# Nanobody variants against an Aneurinibacillus migulanus RimP domain protein

The target is the ribosome maturation factor RimP C-terminal domain-containing protein from Aneurinibacillus migulanus.

Target sequence: MGFKKAHMNRMSSVFQSHIGKNVKIKTKDRKIHEGYIEKIDNENVYVAVPRTKKAEKKIKTNGNRFRRRHFTSTVVPLTSIGAFWLD

Starting nanobody, numbered sequentially along the chain: QVQLQESGGGLVQAGGSLRLSCATSTHSSSIKTMAWFRQAPGKEREFVAVLLLNLGYTDYANSVKNRFTISRDNAKNTVYLQMNSLKPEDTAVYYCAALHYYTVYYSRSNFDNWGQGTQVTVSS

In silico complex, binder last:
Amino acid sequence: MGFKKAHMNRMSSVFQSHIGKNVKIKTKDRKIHEGYIEKIDNENVYVAVPRTKKAEKKIKTNGNRFRRRHFTSTVVPLTSIGAFWLD
Amino acid sequence: QVQLQESGGGLVQAGGSLRLSCATSTHSSSIKTMAWFRQAPGKEREFVAVLLLNLGYTDYANSVKNRFTISRDNAKNTVYLQMNSLKPEDTAVYYCAALHYYTVYYSRSNFDNWGQGTQVTVSS
């Protein structure tokens, strides 16, 4: 239990510093989640995944012009993450 | 495949210090995770230290915490393990390992890219 919390705390700290940045996550069951880190809490990272190719090209949208209708929020449990890429 | 080469092993008295180096081959920019493991005779290869390269995060096995430090050079081709306050229990072959992704799970089964190892012997 405590050892799993340490892993989650490390993951959360890394993702917190990269809110708004691109992320690719491979879960332990080999699912791929690719998009932008929307927010993070103690148990999950929330990834804004583009709905269309057009949304993928609009990465420069400002906060008030951030077109949430072009993205689907996906909840990824931190314990499910095996591998990730940040850039 | 990236190639890894350890160096800096040797014989040292207890209480002494040693610095290991892990040189990476050319085109190592895709490496995200670098780790040190060690294997004593008759034991399983065990985690020692990890560096998430571009994130600057480090972590250590409890048995070496506050004695060992993992770092990298500014040229990014070499990762180091500074080992201070060495004990006979630190005697092992030390291996560096690499991944092309970040992880917080440091079991040996997650690593598929290993160096040949360098012997560290700590005499009492």

Each structure and effect reported here rests on computational prediction rather than measurement.

## T103->N/Y105->N

Computed binding goes down from the starting design with the CDR3 replacements T103->N/Y105->N. Originally, T103 hydrogen bonds to the backbone of target G82, while Y105 lies against target H7, K28 and G82 and bonds to the I81 backbone. The variant has no reliable pose. Asparagine can form hydrogen bonds but lacks tyrosine's reach and surface, which may matter, although either replacement could be responsible.

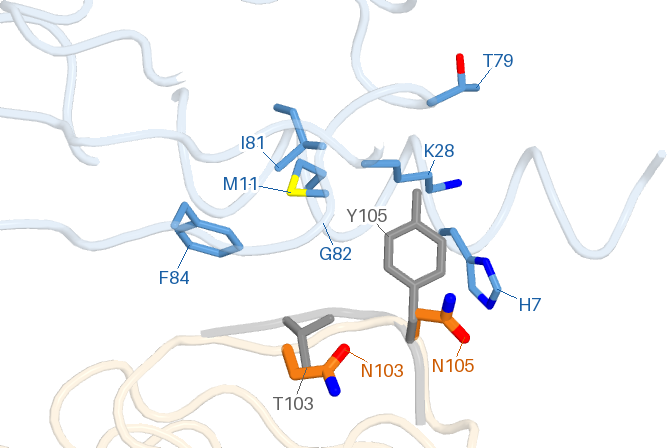
T103->N/Y105->N laid onto the starting pose, with old side chains in gray, new ones in orange and target residues, including H7, K28, I81 and G82, in blue. The close-ups each come from a single predicted structure, whose polar contacts are dashed; the discussion ignores those that don't recur across predictions.

## K32->R/Y101->I

With K32->R/Y101->I, computed binding goes down sharply. K32, in CDR1, has no consistent target contact, whereas Y101, in CDR3, rests on A83 and W85 of a target strand. Branched isoleucine may be a poor substitute for a flat ring beside tryptophan, but the variant cannot be placed with confidence and the two effects are not separated.

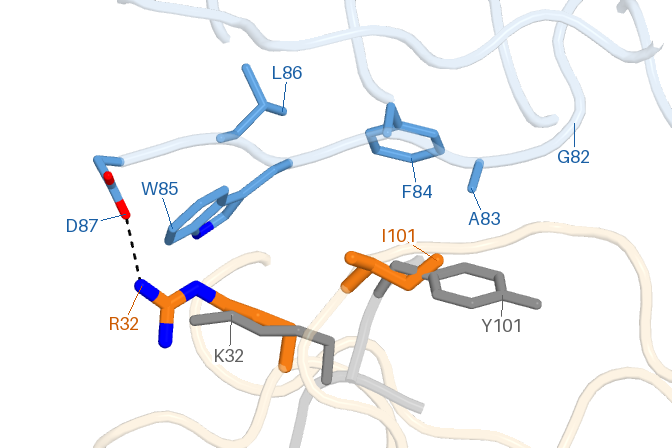
K32->R/Y101->I beside the target segment from G82 to D87.

## V104->A/Y106->V

The CDR3 pair V104->A/Y106->V lowers computed binding. In the starting design, V104 sits against H7, R10 and M11 on a target helix, and Y106 only grazes R10. Both replacements shrink the side chain and could reduce packing or alter the loop, but no dependable pose is available to show which.

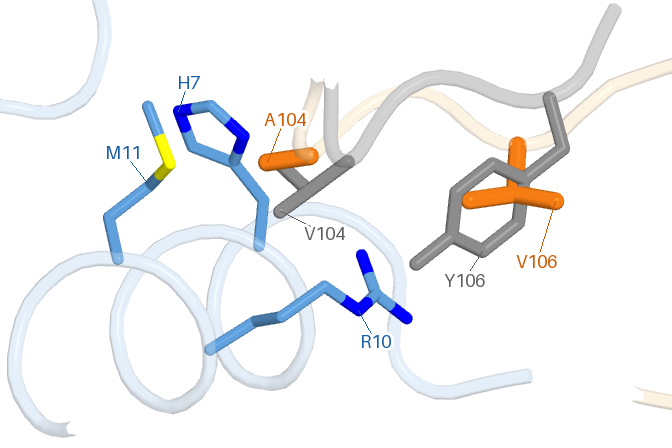
V104->A/Y106->V near target H7, R10 and M11.

## L99->A

Computed binding falls steeply with L99->A alone. This CDR3 leucine makes no persistent contact with the target, and the variant's placement is uncertain, so contacts do not explain the loss. One possibility is that its bulk supports the loop shape that presents the following residues to the target.

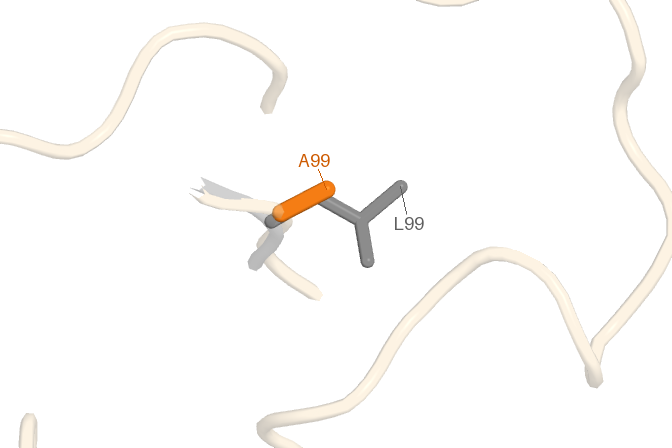
L99->A, with no target residue near enough to be drawn.

## Y57->F

Y57->F raises computed binding, and this variant replaces the starting design as the current lead. The CDR2 tyrosine rests on target V14; phenylalanine keeps that contact and also meets target R10. Removing the hydroxyl may let the ring settle more easily against valine and the nonpolar stem of arginine.

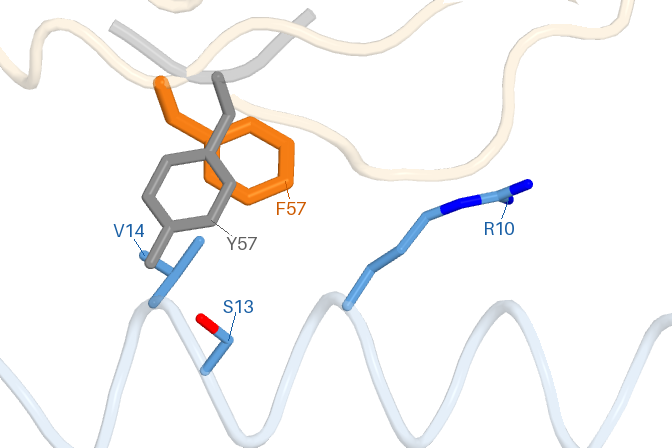
Y57->F beside target R10, S13 and V14.

## K32->R

Added to the F57 lead, K32->R sends computed binding far down. The CDR1 lysine only brushes target W85, and the arginine variant has no trustworthy pose. Both side chains are positively charged, and such a marginal contact does not account for so large a drop.

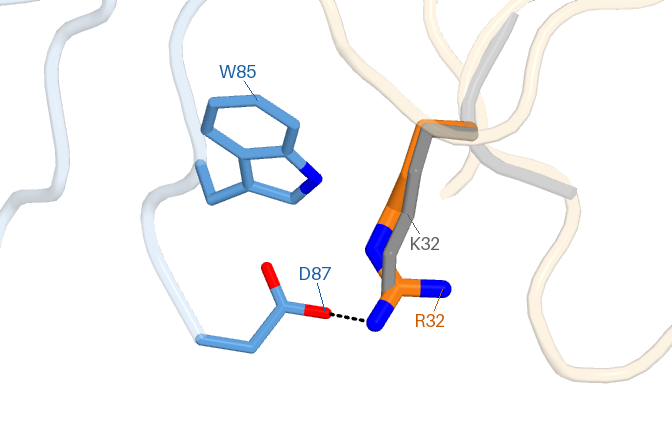
K32->R near target W85 and D87.

## D59->Y/V104->G

Computed binding goes up with D59->Y/V104->G, and both replacements join F57 in the current lead. In CDR2, position 59 trades a salt bridge with target R10 for packing against the same residue. In CDR3, glycine gives up valine's packing on target H7, R10 and M11 but retains the hydrogen bond from its own backbone to R10. Elsewhere, binder F57 exchanges its contact with target R10 for one with S13, and binder Y105 loses its bond to the target I81 backbone.

An aromatic ring is a good partner for arginine, and glycine may ease the loop's fit against the helix. This variant alone cannot apportion the gain.

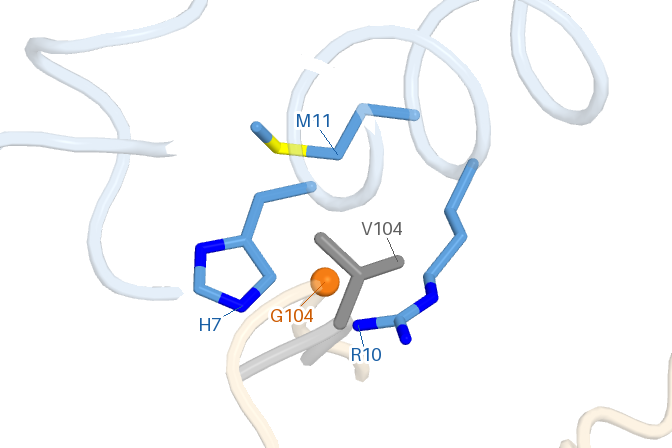
V104->G facing target H7, R10 and M11.

## K32->R with Y59 and G104 present

On the lead carrying Y59 and G104, K32->R moves computed binding up and is carried forward. Where lysine only skims target W85, arginine forms a salt bridge with target D87, and binder Y102 gains packing on W85. The same replacement is strongly unfavorable before positions 59 and 104 change, which suggests that those changes seat the nanobody in a way that lets arginine reach the aspartate.

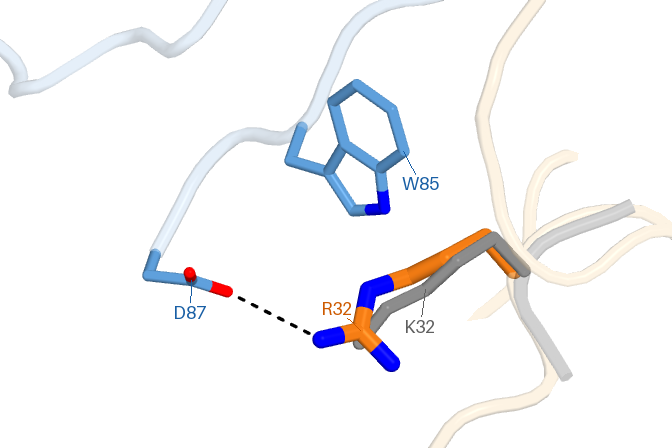
K32->R in the Y59/G104 background, with target W85 and D87.

## Y101->V/T103->W

Y101->V/T103->W brings computed binding far below that of the current lead. Both CDR3 residues lie along the target strand, Y101 against A83 and W85, and T103 bonded to the G82 backbone. Valine offers less surface than tyrosine, while tryptophan replaces a small hydroxyl-bearing side chain with a bulky one. Either could disturb the fit, though the variant's pose is unresolved.

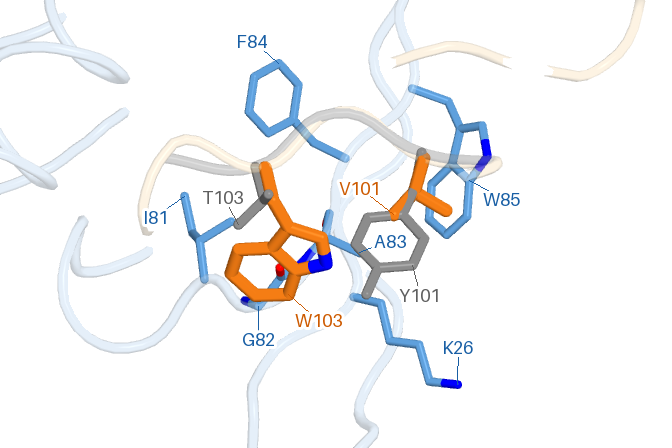
Y101->V/T103->W laid onto the lead's pose, near target G82, A83 and W85.

## L55->F/Y102->R

A large fall in computed binding follows L55->F/Y102->R. In the lead, CDR2 residue L55 touches target H18 and L86. CDR3 residue Y102 pairs backbone to backbone with target F84 and lays its ring against F84 and W85. Phenylalanine might crowd the first site, and arginine might suit the second less well than tyrosine, but without a reliable pose neither explanation is established.

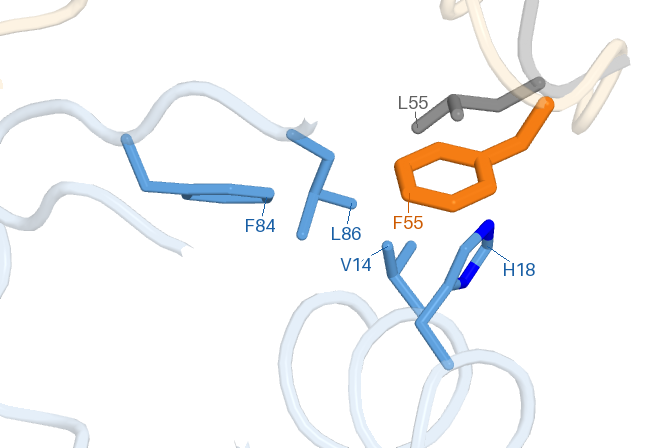
L55->F laid onto the lead's pose, among target V14, H18, F84 and L86.

## L55->G/G104->R

For L55->G/G104->R, computed binding goes down heavily. Glycine at 55 removes the side chain that meets target H18 and L86. Arginine at 104 adds bulk and positive charge where the binder backbone bonds to target R10, itself positive. The variant is not confidently placed, so lost packing, crowding and repulsion all remain possible causes.

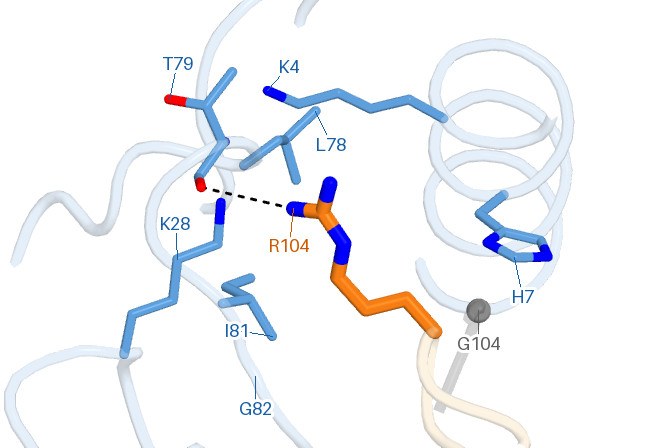
G104->R with target residues including K4, H7, K28 and T79.

## Y101->H/Y102->E

Computed binding drops sharply when the lead receives Y101->H/Y102->E. Together, the two tyrosines cover target A83, F84 and W85. Histidine is smaller and more polar, and glutamate brings a charge to a largely nonpolar surface. No clear pose emerges, but the result is consistent with this strand favoring large aromatic partners at one or both positions.

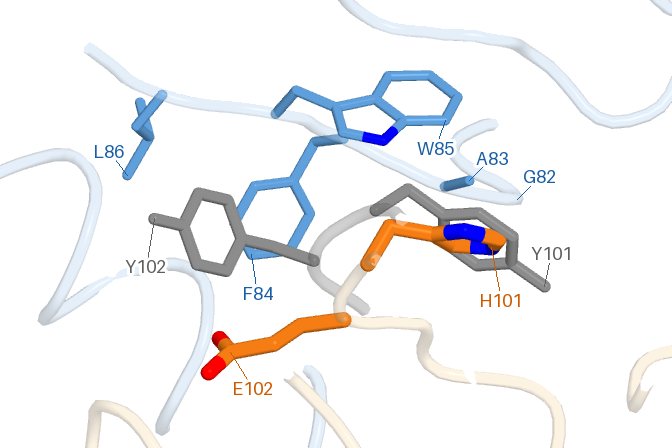
Y101->H/Y102->E along the target strand from G82 to L86.

## G104->V

Restoring the original valine through G104->V takes computed binding far down. Valine again packs against target H7, R10 and M11 and keeps its backbone bond to R10, while binder R32 gains packing on target D87. However, binder Y59 loses a hydrogen bond that it makes to the target R10 backbone in the lead, and binder Y105 switches its backbone partner from target T79 to I81.

This variant isolates the value of glycine in the current lead. The extra packing from valine appears to come at the cost of how other binder residues sit.

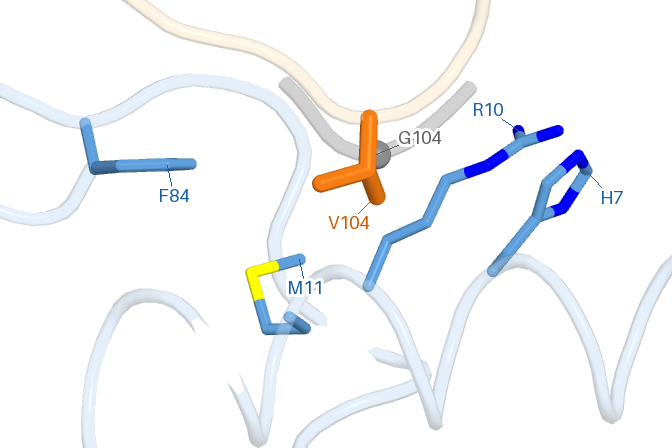
G104->V among target H7, R10, M11 and F84.

## Y59->D

The reversion Y59->D lowers computed binding by a wide margin. Aspartate recovers the salt bridge with target R10 but gives up tyrosine's packing and its hydrogen bond to that residue's backbone. Binder F57 also loses contact with target S13 and V14. In this background, tyrosine seems to hold CDR2 against the helix better than a charge pair does.

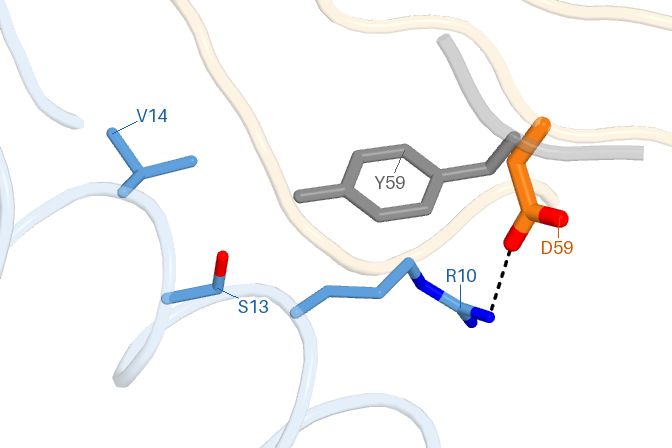
Y59->D beside target R10, S13 and V14.

## Y59->H/G104->R

With Y59->H/G104->R, computed binding goes down steeply. Both positions engage target R10 in the lead, and the variant lacks a dependable pose. Histidine may be too short to reproduce tyrosine's hydrogen bond, and arginine may fit poorly where even valine is disfavored. Both variants containing R104 carry another replacement, so its own effect remains an inference.

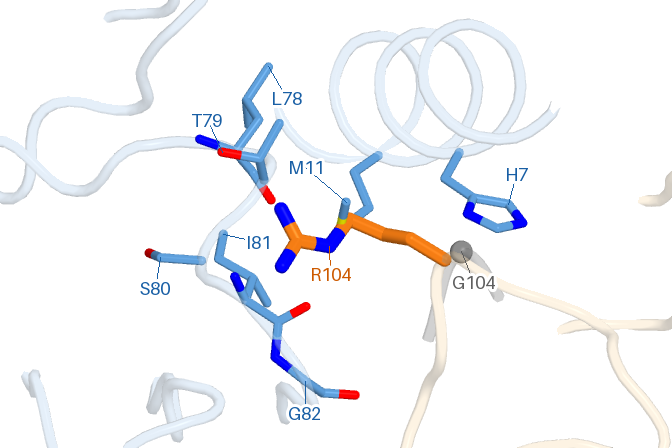
G104->R laid onto the lead's pose, near target H7, M11 and L78 through G82.

## L55->I/H100->D

L55->I/H100->D sends computed binding up, and the variant becomes the current lead. Isoleucine keeps leucine's contacts with target H18 and L86, and D100, in CDR3, keeps the hydrogen bond from its backbone to target W85. Binder Y102 gains packing on target L86. A subtle adjustment along the strand is plausible, but the edited residues have unchanged partners, and neither can be credited alone.

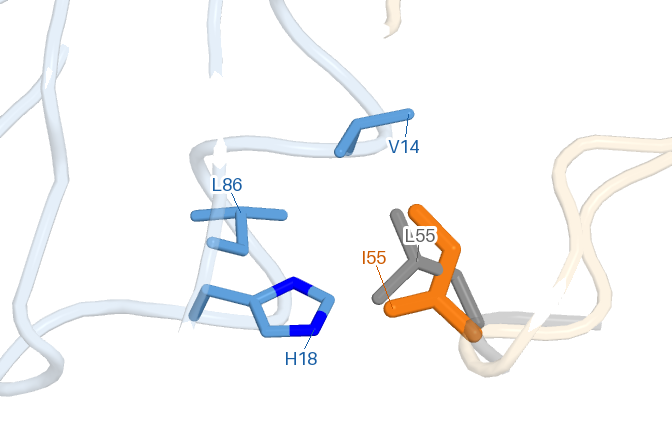
L55->I among target V14, H18 and L86.

## K32->R/L55->I/Y57->F/D59->Y/H100->D/V104->G

The best design overall carries these six replacements. Its computed binding is far above that of the starting nanobody, and its interface is predicted with confidence.

Final sequence: QVQLQESGGGLVQAGGSLRLSCATSTHSSSIRTMAWFRQAPGKEREFVAVLLLNIGFTYYANSVKNRFTISRDNAKNTVYLQMNSLKPEDTAVYYCAALDYYTGYYSRSNFDNWGQGTQVTVSS

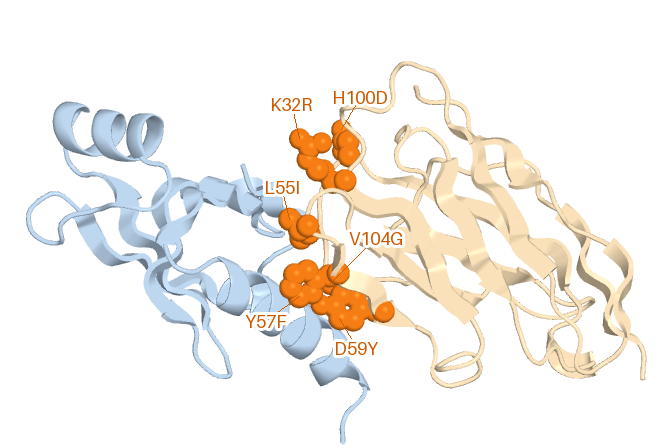
The final complex, with the target in pale blue, the binder in pale orange and side chains that differ from the start as orange spheres.

## What the predictions favor

The predictions favor a binder that engages both the target's G82 to L86 strand and its helical surface from H7 to H18. Along the strand, binder positions 100 and 102 supply backbone hydrogen bonds, tyrosines at 101 and 102 cover target A83 through L86, and the small, polar T103 bonds to the target G82 backbone. Binder Y105 provides both packing and hydrogen bonds to target H7 and K28, and also bonds to the T79 backbone.

On the helical side, target R10 is met by tyrosines at binder positions 59 and 106 and by the backbone of a glycine at 104. A plain aromatic ring at binder position 57 suits target S13 and V14, and a branched aliphatic residue at 55 spans target H18 and L86. Arginine at binder position 32 helps only with Y59 and G104 in place, and its salt bridge to target D87 is not among the final design's contacts.

In the improved background, the predictions argue against valine at 104 and aspartate at 59, despite the packing and salt bridge they offer. They also disfavor trimming binder L99 to alanine, even though it has no steady target contact. Every variant that replaces binder Y101, Y102, T103, Y105 or Y106 has lower computed binding, so these residues are best retained, although that evidence comes entirely from paired replacements.